Biochemist: The target is a CAP-Gly domain-containing protein from Protostomia, possibly just one domain of it, and the binder is a nanobody.

Target sequence: MSGQGSKAGTLKYRGTTEFAPGDWCGVELDEPVGKNDGSVEGVRYFKCEPKFGLFAPAHKLSKSPSSRRPSTMSDPPAAWICP

Starting nanobody: QVQLQESGGGLVQAGGSLRLSCAASGSPVSRYTLGWYRQAPGKQRELVAVIAGTSTKYADSVKGRFTISRDNAKNTVYLQMDSLRPEDTAVYYCNADSQIDDGPEYWGQGTQVTVSS

Modelled complex:
């Protein structure tokens, strides 16, 4: 997957927020290049270590391709890419 | 526009304590992810401690000795430094970063901490 201007992580929240209108996604990033801990201005949406949380409008996220072949066991968590 | 002003640095003996303060103006600290960074001569600036929402994270080298805290009423963030060691000698910088977007990141001018043996 391209890492140019992209931040990879795991989707932890989808829905409305109190900080801005619209449909938002909260992502726990793989690296500490985010902005928060899953909360914004005192409102908790998910929980992660500081600097690992990032919110983006839902239309800006894309699901990264999985490299694992299909299996009857559990699939890995979906990875998401932010712009 | 946020301005950050550090204070509380100085010369201290190994094993001693200092409390750094970072007074913010222009916007409430509660709107930001707040941190302390340090830079020793000849080294890269490194994260020391960060507080975001109700969560904190520390560099391994300072865990159990340093505590970051925030006082929203005084619009101030603190770094309590206990059991100081000579390797903690550095310029310490206060940082405030936006919580949502690519908005501005603010830095203080730094305060010198020197730990002698």
């Amino acid at each position: 997957m391209s890492g140019q201007g992209s931040k990879a992580g795991t989707l932890k929240y989808r829905g409305t927020t109190e900080f801005a209108p619209g449909d938002w996604c909260g992502v726990e990033l793989d690296e500490p290049v985010g902005k928060n801990d899953g909360s914004v201005e005192g409102v908790r949406y998910f929980k992660c270590e500081p600097k690992f949380g990032l919110f983006a409008p839902a239309h800006k996220l894309s699901k990264s391709p999985s490299s694992r072949r299909p299996s009857t066991m559990s699939d890995p968590p979906a990875a998401w890419i932010c712009p | 526009q946020v301005q950050l002003q550090e204070s509380g640095g100085g010369l201290v003996q190994a094993g001693g304590s200092l409390r750094l303060s970072c007074a913010a103006s222009g916007s409430p600290v509660s709107r930001y992810t707040l941190g302390w960074y340090r830079q020793a001569p000849g080294k890269q600036r490194e994260l020391v401690a960060v507080i975001a929402g109700t969560s904190t994270k520390y560099a391994d080298s300072v865990k159990g000795r340093f505590t970051i805290s925030r006082d929203n009423a005084k619009n101030t963030v603190y770094l309590q430094m206990d059991s100081l060691r000579p390797e903690d000698t550095a310029v310490y910088y206060c940082n405030a970063d936006s919580q949502i977007d690519d908005g501005p990141e603010y830095w203080g001018q730094g305060t010198q901490v020197t730990v002698s043996s």

Where do they meet?

Structural biologist: Mostly on target loops, which mix charged residues such as K35, D37, E41, R44 and K51 with nonpolar F19, V40 and P50. Numbering runs sequentially along each chain, without an antibody scheme. Every structure and binding effect we discuss is computed, not measured.

Biochemist: Binder V50, in CDR2, rests against target P50 and K51. I'm curious whether V50L leaves the target more firmly bound.

Structural biologist: No, about as firmly, by prediction. Leucine touches the same pair, so its extra carbon seems to add little. The starting nanobody remains our baseline, the best design so far.

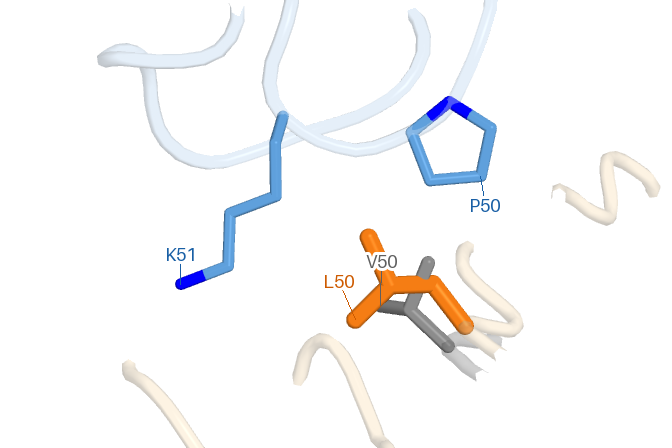
V50L beside target P50 and K51, with the old side chain gray, the new one orange and target residues blue. Each close-up shows one of several predicted models, with close polar atoms joined by dashes; only those that persist from model to model count as bonds in the text.

Biochemist: Binder K57 forms a salt bridge with target E49 and lies against P50. Is it true that K57R leaves binding unaffected?

Structural biologist: No, predicted binding rises, and K57R joins the baseline. Arginine gives up the salt bridge but hydrogen-bonds to the target's P50 backbone and contacts both P50 and F52. Its broad, flat tip probably helps by combining hydrogen bonding with packing.

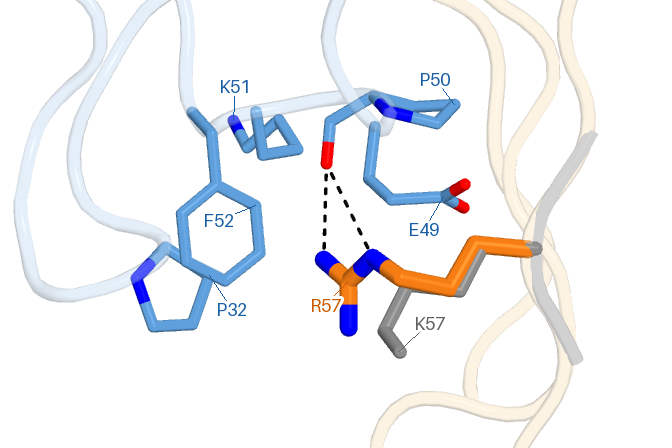
K57R with target P32, E49, P50, K51 and F52.

Biochemist: Binder V50 meets target P50 and K51, while I100, in CDR3, covers target F19 and V40. Does V50A+I100M strengthen or weaken the complex?

Structural biologist: It greatly weakens the modelled complex. Methionine keeps both partners, but alanine hardly reaches its pair. Binder T54 and R57 lose hydrogen bonds, although framework residues gain contacts. A hollow at position 50 may shift the fit, but either swap could be responsible.

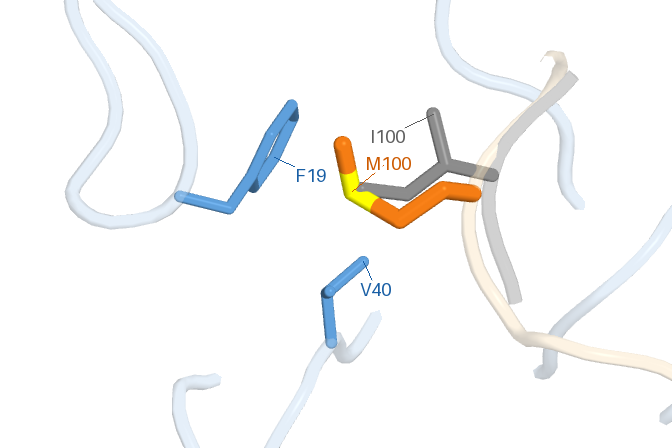
I100M with target F19 and V40.

Biochemist: Binder D97, in CDR3, forms salt bridges with target K35 and K51. Does D97W make the binder less effective?

Structural biologist: Yes, far less effective in the prediction. Tryptophan leans on target K51, but both bridges go, and a new one from binder D102 to target K35 apparently cannot compensate. The two lysines likely favor a compact negative group between them.

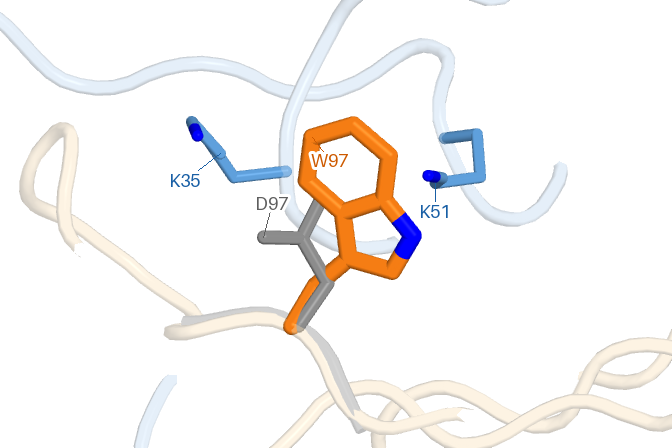
D97W with target K35 and K51.

Biochemist: Binder R57 holds target P50 and F52. Binder Q99 hydrogen-bonds with target N36 and E41 and touches V40. What happens with R57I+Q99L?

Structural biologist: Predicted binding gets much weaker, and no reliable arrangement of the complex emerges. Both swaps remove side-chain hydrogen bonding, a plausible cost, but I can't separate their effects.

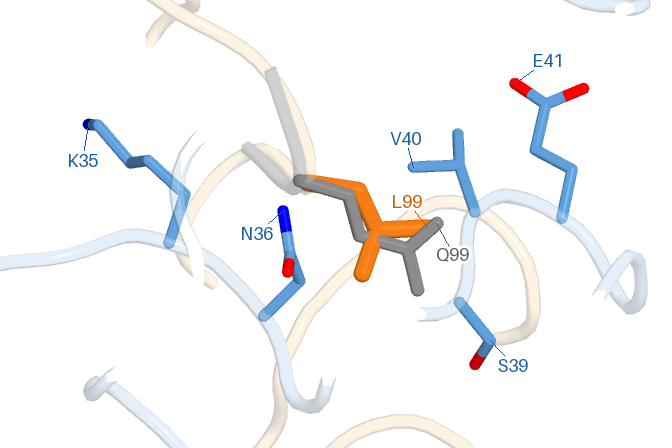
Q99L, overlaid on the earlier design's pose, with target K35, N36, S39, V40 and E41.

Biochemist: Binder T54, in CDR2, hydrogen-bonds to target R44, and D101, in CDR3, only grazes target K35. Does T54D+D101L hold the target more firmly than the baseline?

Structural biologist: Yes, more firmly as computed, and both swaps carry forward. Binder D54 forms salt bridges with target R44 and K47, despite the target's negative D37 nearby. Binder L101 settles against target L54 and A56, both in strands. Charge pairing and nonpolar burial may each help, but neither is tested alone.

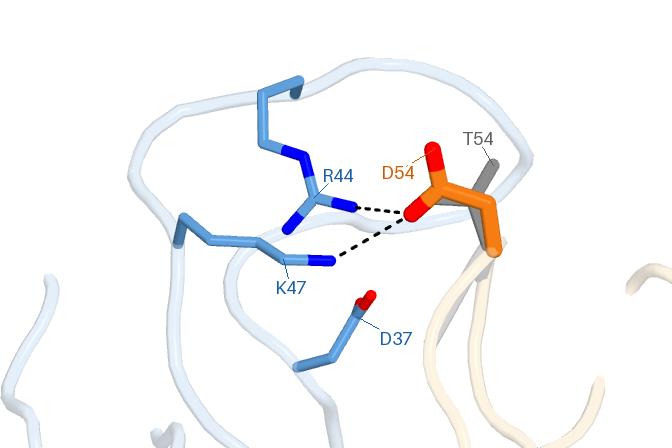
T54D with target D37, R44 and K47.

Biochemist: Binder D54 now pairs with target R44 and K47, and binder D97 with target K35 and K51. Would D54L+D97G leave binding unaffected?

Structural biologist: No, binding is expected to drop. Leucine merely brushes target D37, and glycine makes no lasting contact. Removing the acidic partners of both positive patches is the likely cause.

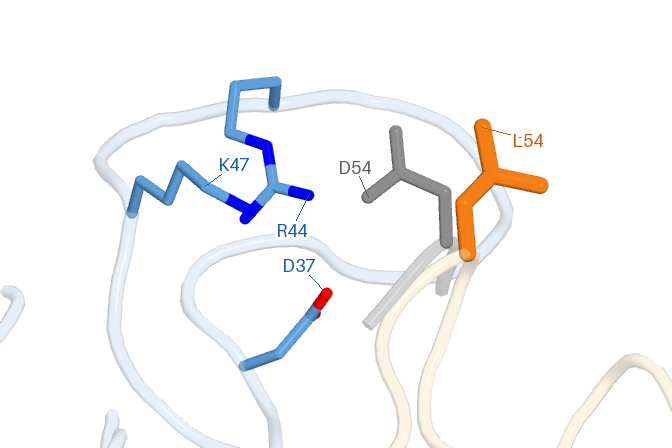
D54L with target D37, R44 and K47.

Biochemist: Binder A52, in CDR2, nestles against target N36, D37 and P50, while D97 bridges those target lysines. Does A52E+D97N strengthen or weaken the complex?

Structural biologist: It weakens it sharply in the prediction, leaving no trustworthy pose. Glutamate may crowd a tight spot and repel target D37, while asparagine lacks the charge for salt bridges. Either could be enough.

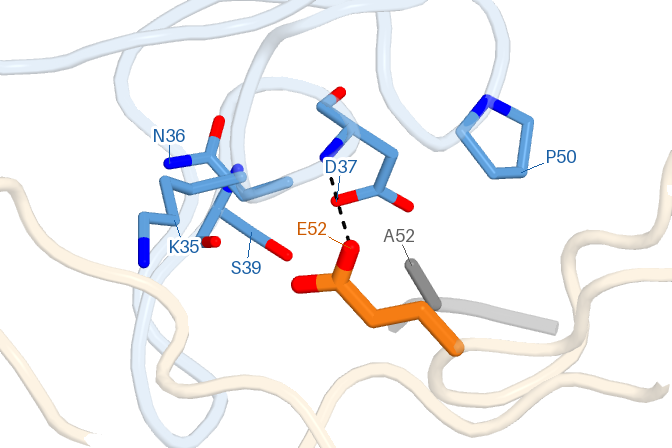
A52E with target K35, N36, D37, S39 and P50.

Biochemist: Binder R57 lies along target E49, P50 and F52, bonding to the P50 backbone. Does reverting with R57K make the binder less effective?

Structural biologist: Yes, it is predicted to be less effective. Lysine regains the bridge to target E49 and still touches P50 and F52, but loses the backbone hydrogen bond. That suggests the bond matters, since positive charge alone doesn't match arginine.

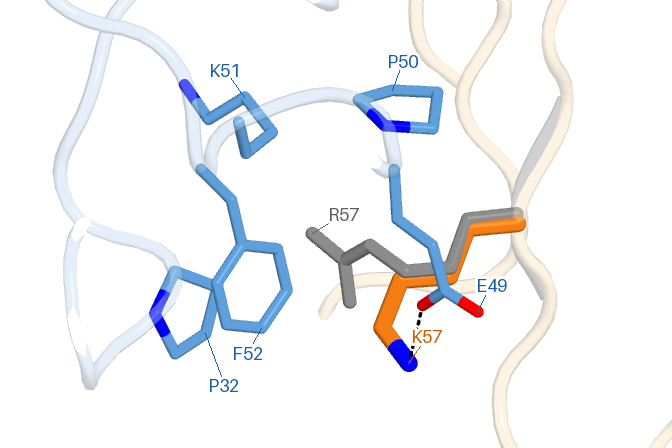
R57K with target P32, E49, P50, K51 and F52.

Biochemist: Binder A52 sits against target N36, D37 and P50, and binder Q99 engages target N36, V40 and E41. What happens if we go with A52L+Q99F?

Structural biologist: Computed binding falls steeply, and the placement is too uncertain to read contacts. Leucine may be too bulky, and phenylalanine cannot reproduce glutamine's hydrogen bond to the target's E41 backbone.

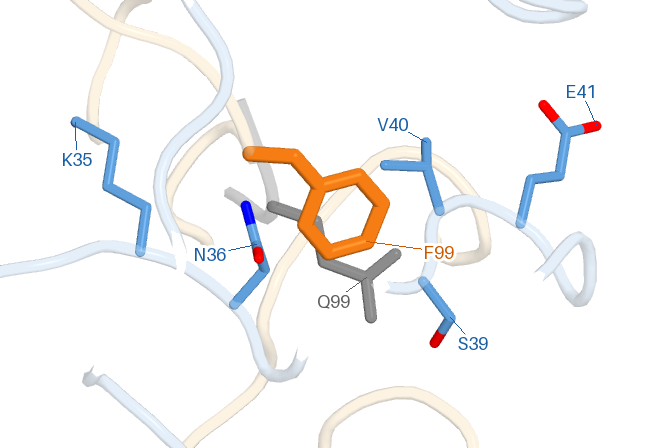
Q99F with target K35, N36, S39, V40 and E41.

Biochemist: Binder S98, in CDR3, scarcely reaches target K35. I wonder whether S98Y gives a firmer hold than the baseline.

Structural biologist: No, the predicted hold is far looser. Tyrosine gains a hydrogen bond to target E41, and binder R31 gains packing there too, so the contacts don't explain the loss. Perhaps the large ring strains the loop.

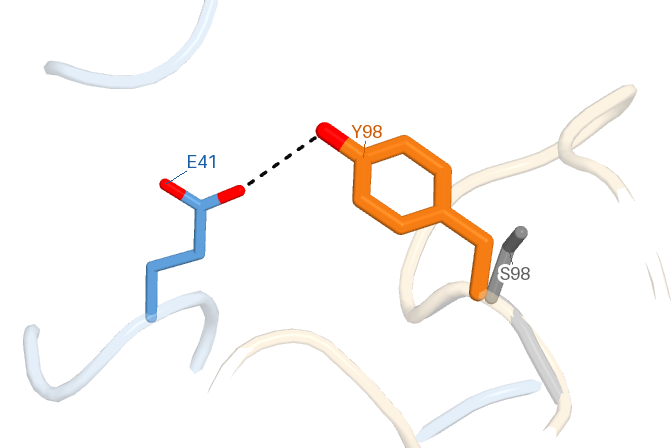
S98Y with target E41.

Biochemist: With binder R57 bonded to the target's P50 backbone and binder S98 skimming target K35, is it true that R57Y+S98T leaves binding unchanged?

Structural biologist: No, modelled binding drops a long way. Tyrosine contacts target P32, E49, P50 and F52 without that bond, threonine stays marginal, and binder A52 loses some packing. The missing arginine may contribute, as may a branched residue at position 98.

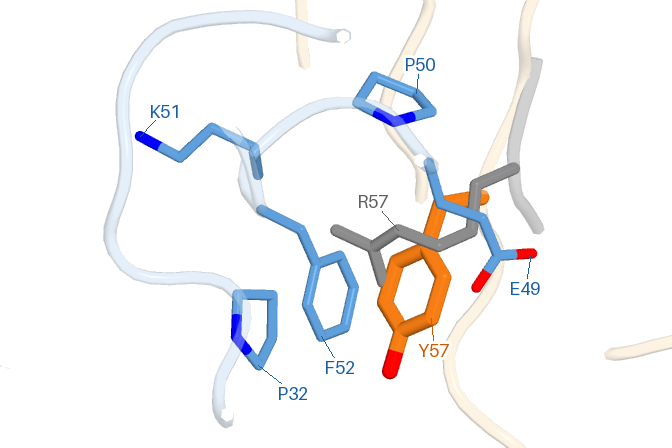
R57Y with target P32, E49, P50, K51 and F52.

Biochemist: Binder I100 rests on target F19 and V40. Does I100V strengthen or weaken the complex?

Structural biologist: Neither appreciably, according to the prediction, so the baseline keeps isoleucine. Valine reaches both partners, suggesting that a slightly smaller branched side chain covers this nonpolar patch adequately.

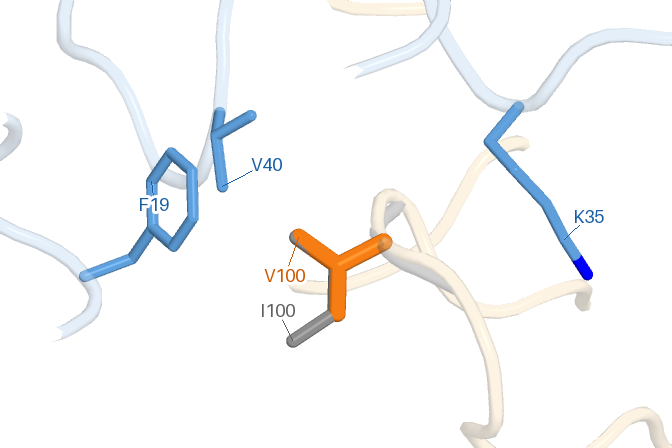
I100V with target F19, K35 and V40.

Biochemist: Binder T56, in CDR2, has only glancing contact with target E49 and P50. Does T56D render the binder less effective?

Structural biologist: No, it is predicted to be about equally effective, and the baseline stands. Aspartate stays just as peripheral, probably too loosely engaged for its charge to matter.

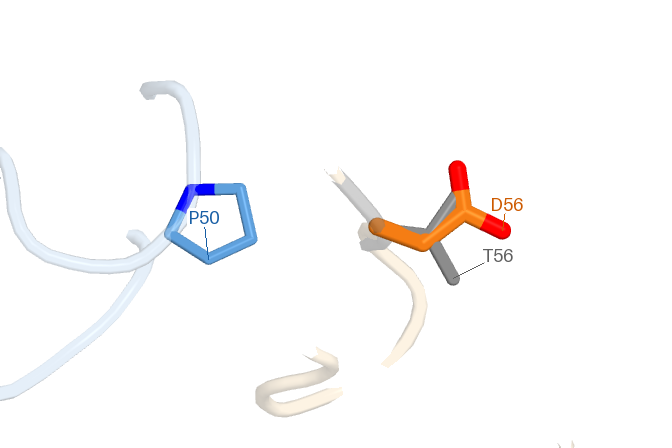
T56D with target P50.

Biochemist: Binder T33, in CDR1, hydrogen-bonds to the target's K35 backbone and touches K51. Binder S55 hydrogen-bonds to target D37 and K47. What happens with T33N+S55T?

Structural biologist: Expected binding gets far weaker, with no dependable pose. Both swaps look mild, but hydrogen bonds need precise geometry, which asparagine's different reach or threonine's added methyl could upset.

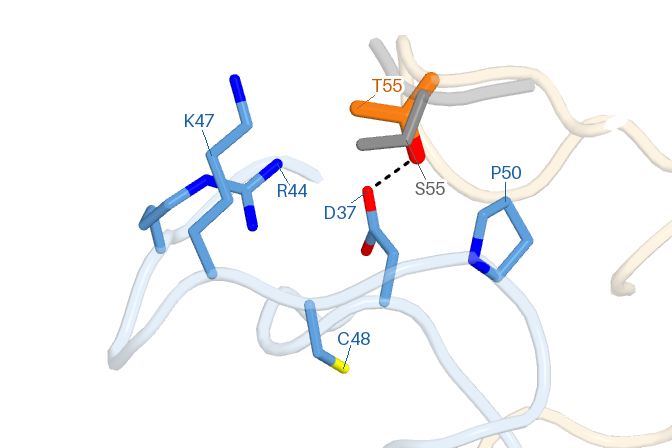
S55T with target D37, R44, K47, C48 and P50.

Biochemist: Binder V50 touches target P50 and K51, and binder R57 spans target E49, P50 and F52. Does V50L+R57H bind more firmly than the baseline?

Structural biologist: No, less firmly, as modelled. Histidine hydrogen-bonds to target E49 and touches F52 but lets go of P50, and binder D54 loses its bridge to target R44. V50L alone looks neutral in the starting nanobody, so histidine is the likelier cause.

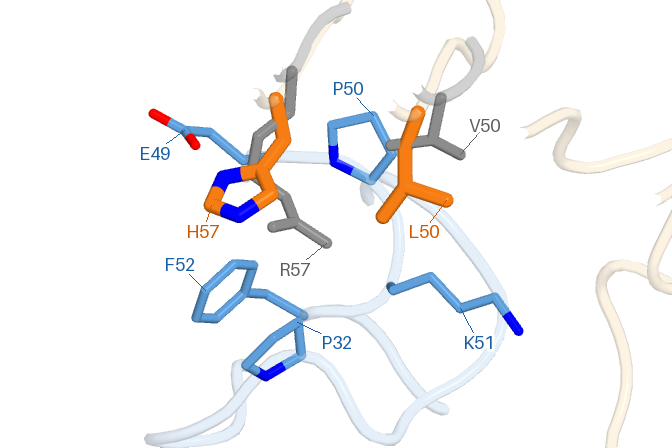
V50L+R57H with target P32, E49, P50, K51 and F52.

Biochemist: Binder T33 and R57 bond to the target backbone at K35 and P50, respectively. Would T33F+R57M leave binding unaffected?

Structural biologist: No, predicted binding drops heavily, and the nanobody finds no convincing placement. Neither new side chain can supply those bonds, and phenylalanine may also crowd the interface.

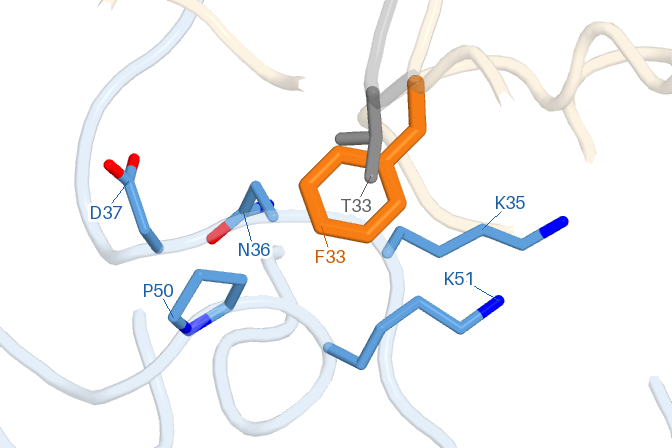
T33F with target K35, N36, D37, P50 and K51.

Biochemist: Which design comes out best overall?

Structural biologist: The one carrying T54D+K57R+D101L. It is predicted to bind far better than the start, and its interface is modelled with confidence.

Final sequence: QVQLQESGGGLVQAGGSLRLSCAASGSPVSRYTLGWYRQAPGKQRELVAVIAGDSTRYADSVKGRFTISRDNAKNTVYLQMDSLRPEDTAVYYCNADSQILDGPEYWGQGTQVTVSS

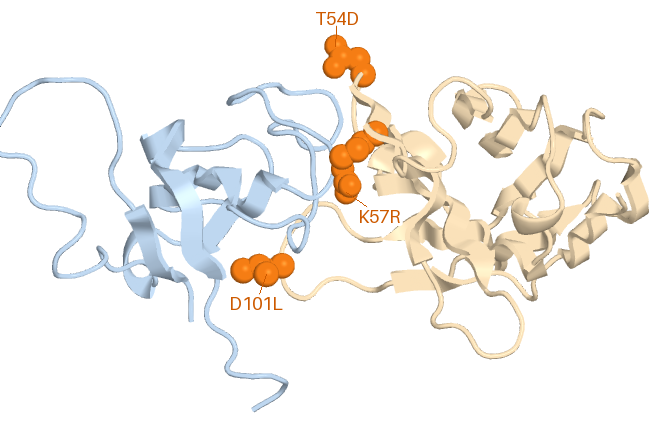
The final complex, with the target pale blue, the binder pale orange and the side chains of T54D+K57R+D101L as orange spheres.

Biochemist: So what does this target want from a binder?

Structural biologist: The predictions favor acidic side chains facing its positive patches: binder D97 at target K35 and K51, and binder D54 at target R44 and K47. They favor arginine at binder position 57, reaching the target's P50 backbone and F52. Nonpolar side chains suit three places: valine or leucine at binder 50 against target P50, isoleucine or valine at binder 100 over target F19 and V40, and leucine at binder 101 against target L54 and A56. The gain from binder D54 and L101 is only shown jointly.

They also favor keeping binder A52 small and preserving the hydrogen bonds of binder T33, S55 and Q99, though that evidence comes from paired swaps. Avoid bulky rings at binder 97 and 98, and avoid trading salt bridges or bonds to the target backbone for nonpolar bulk.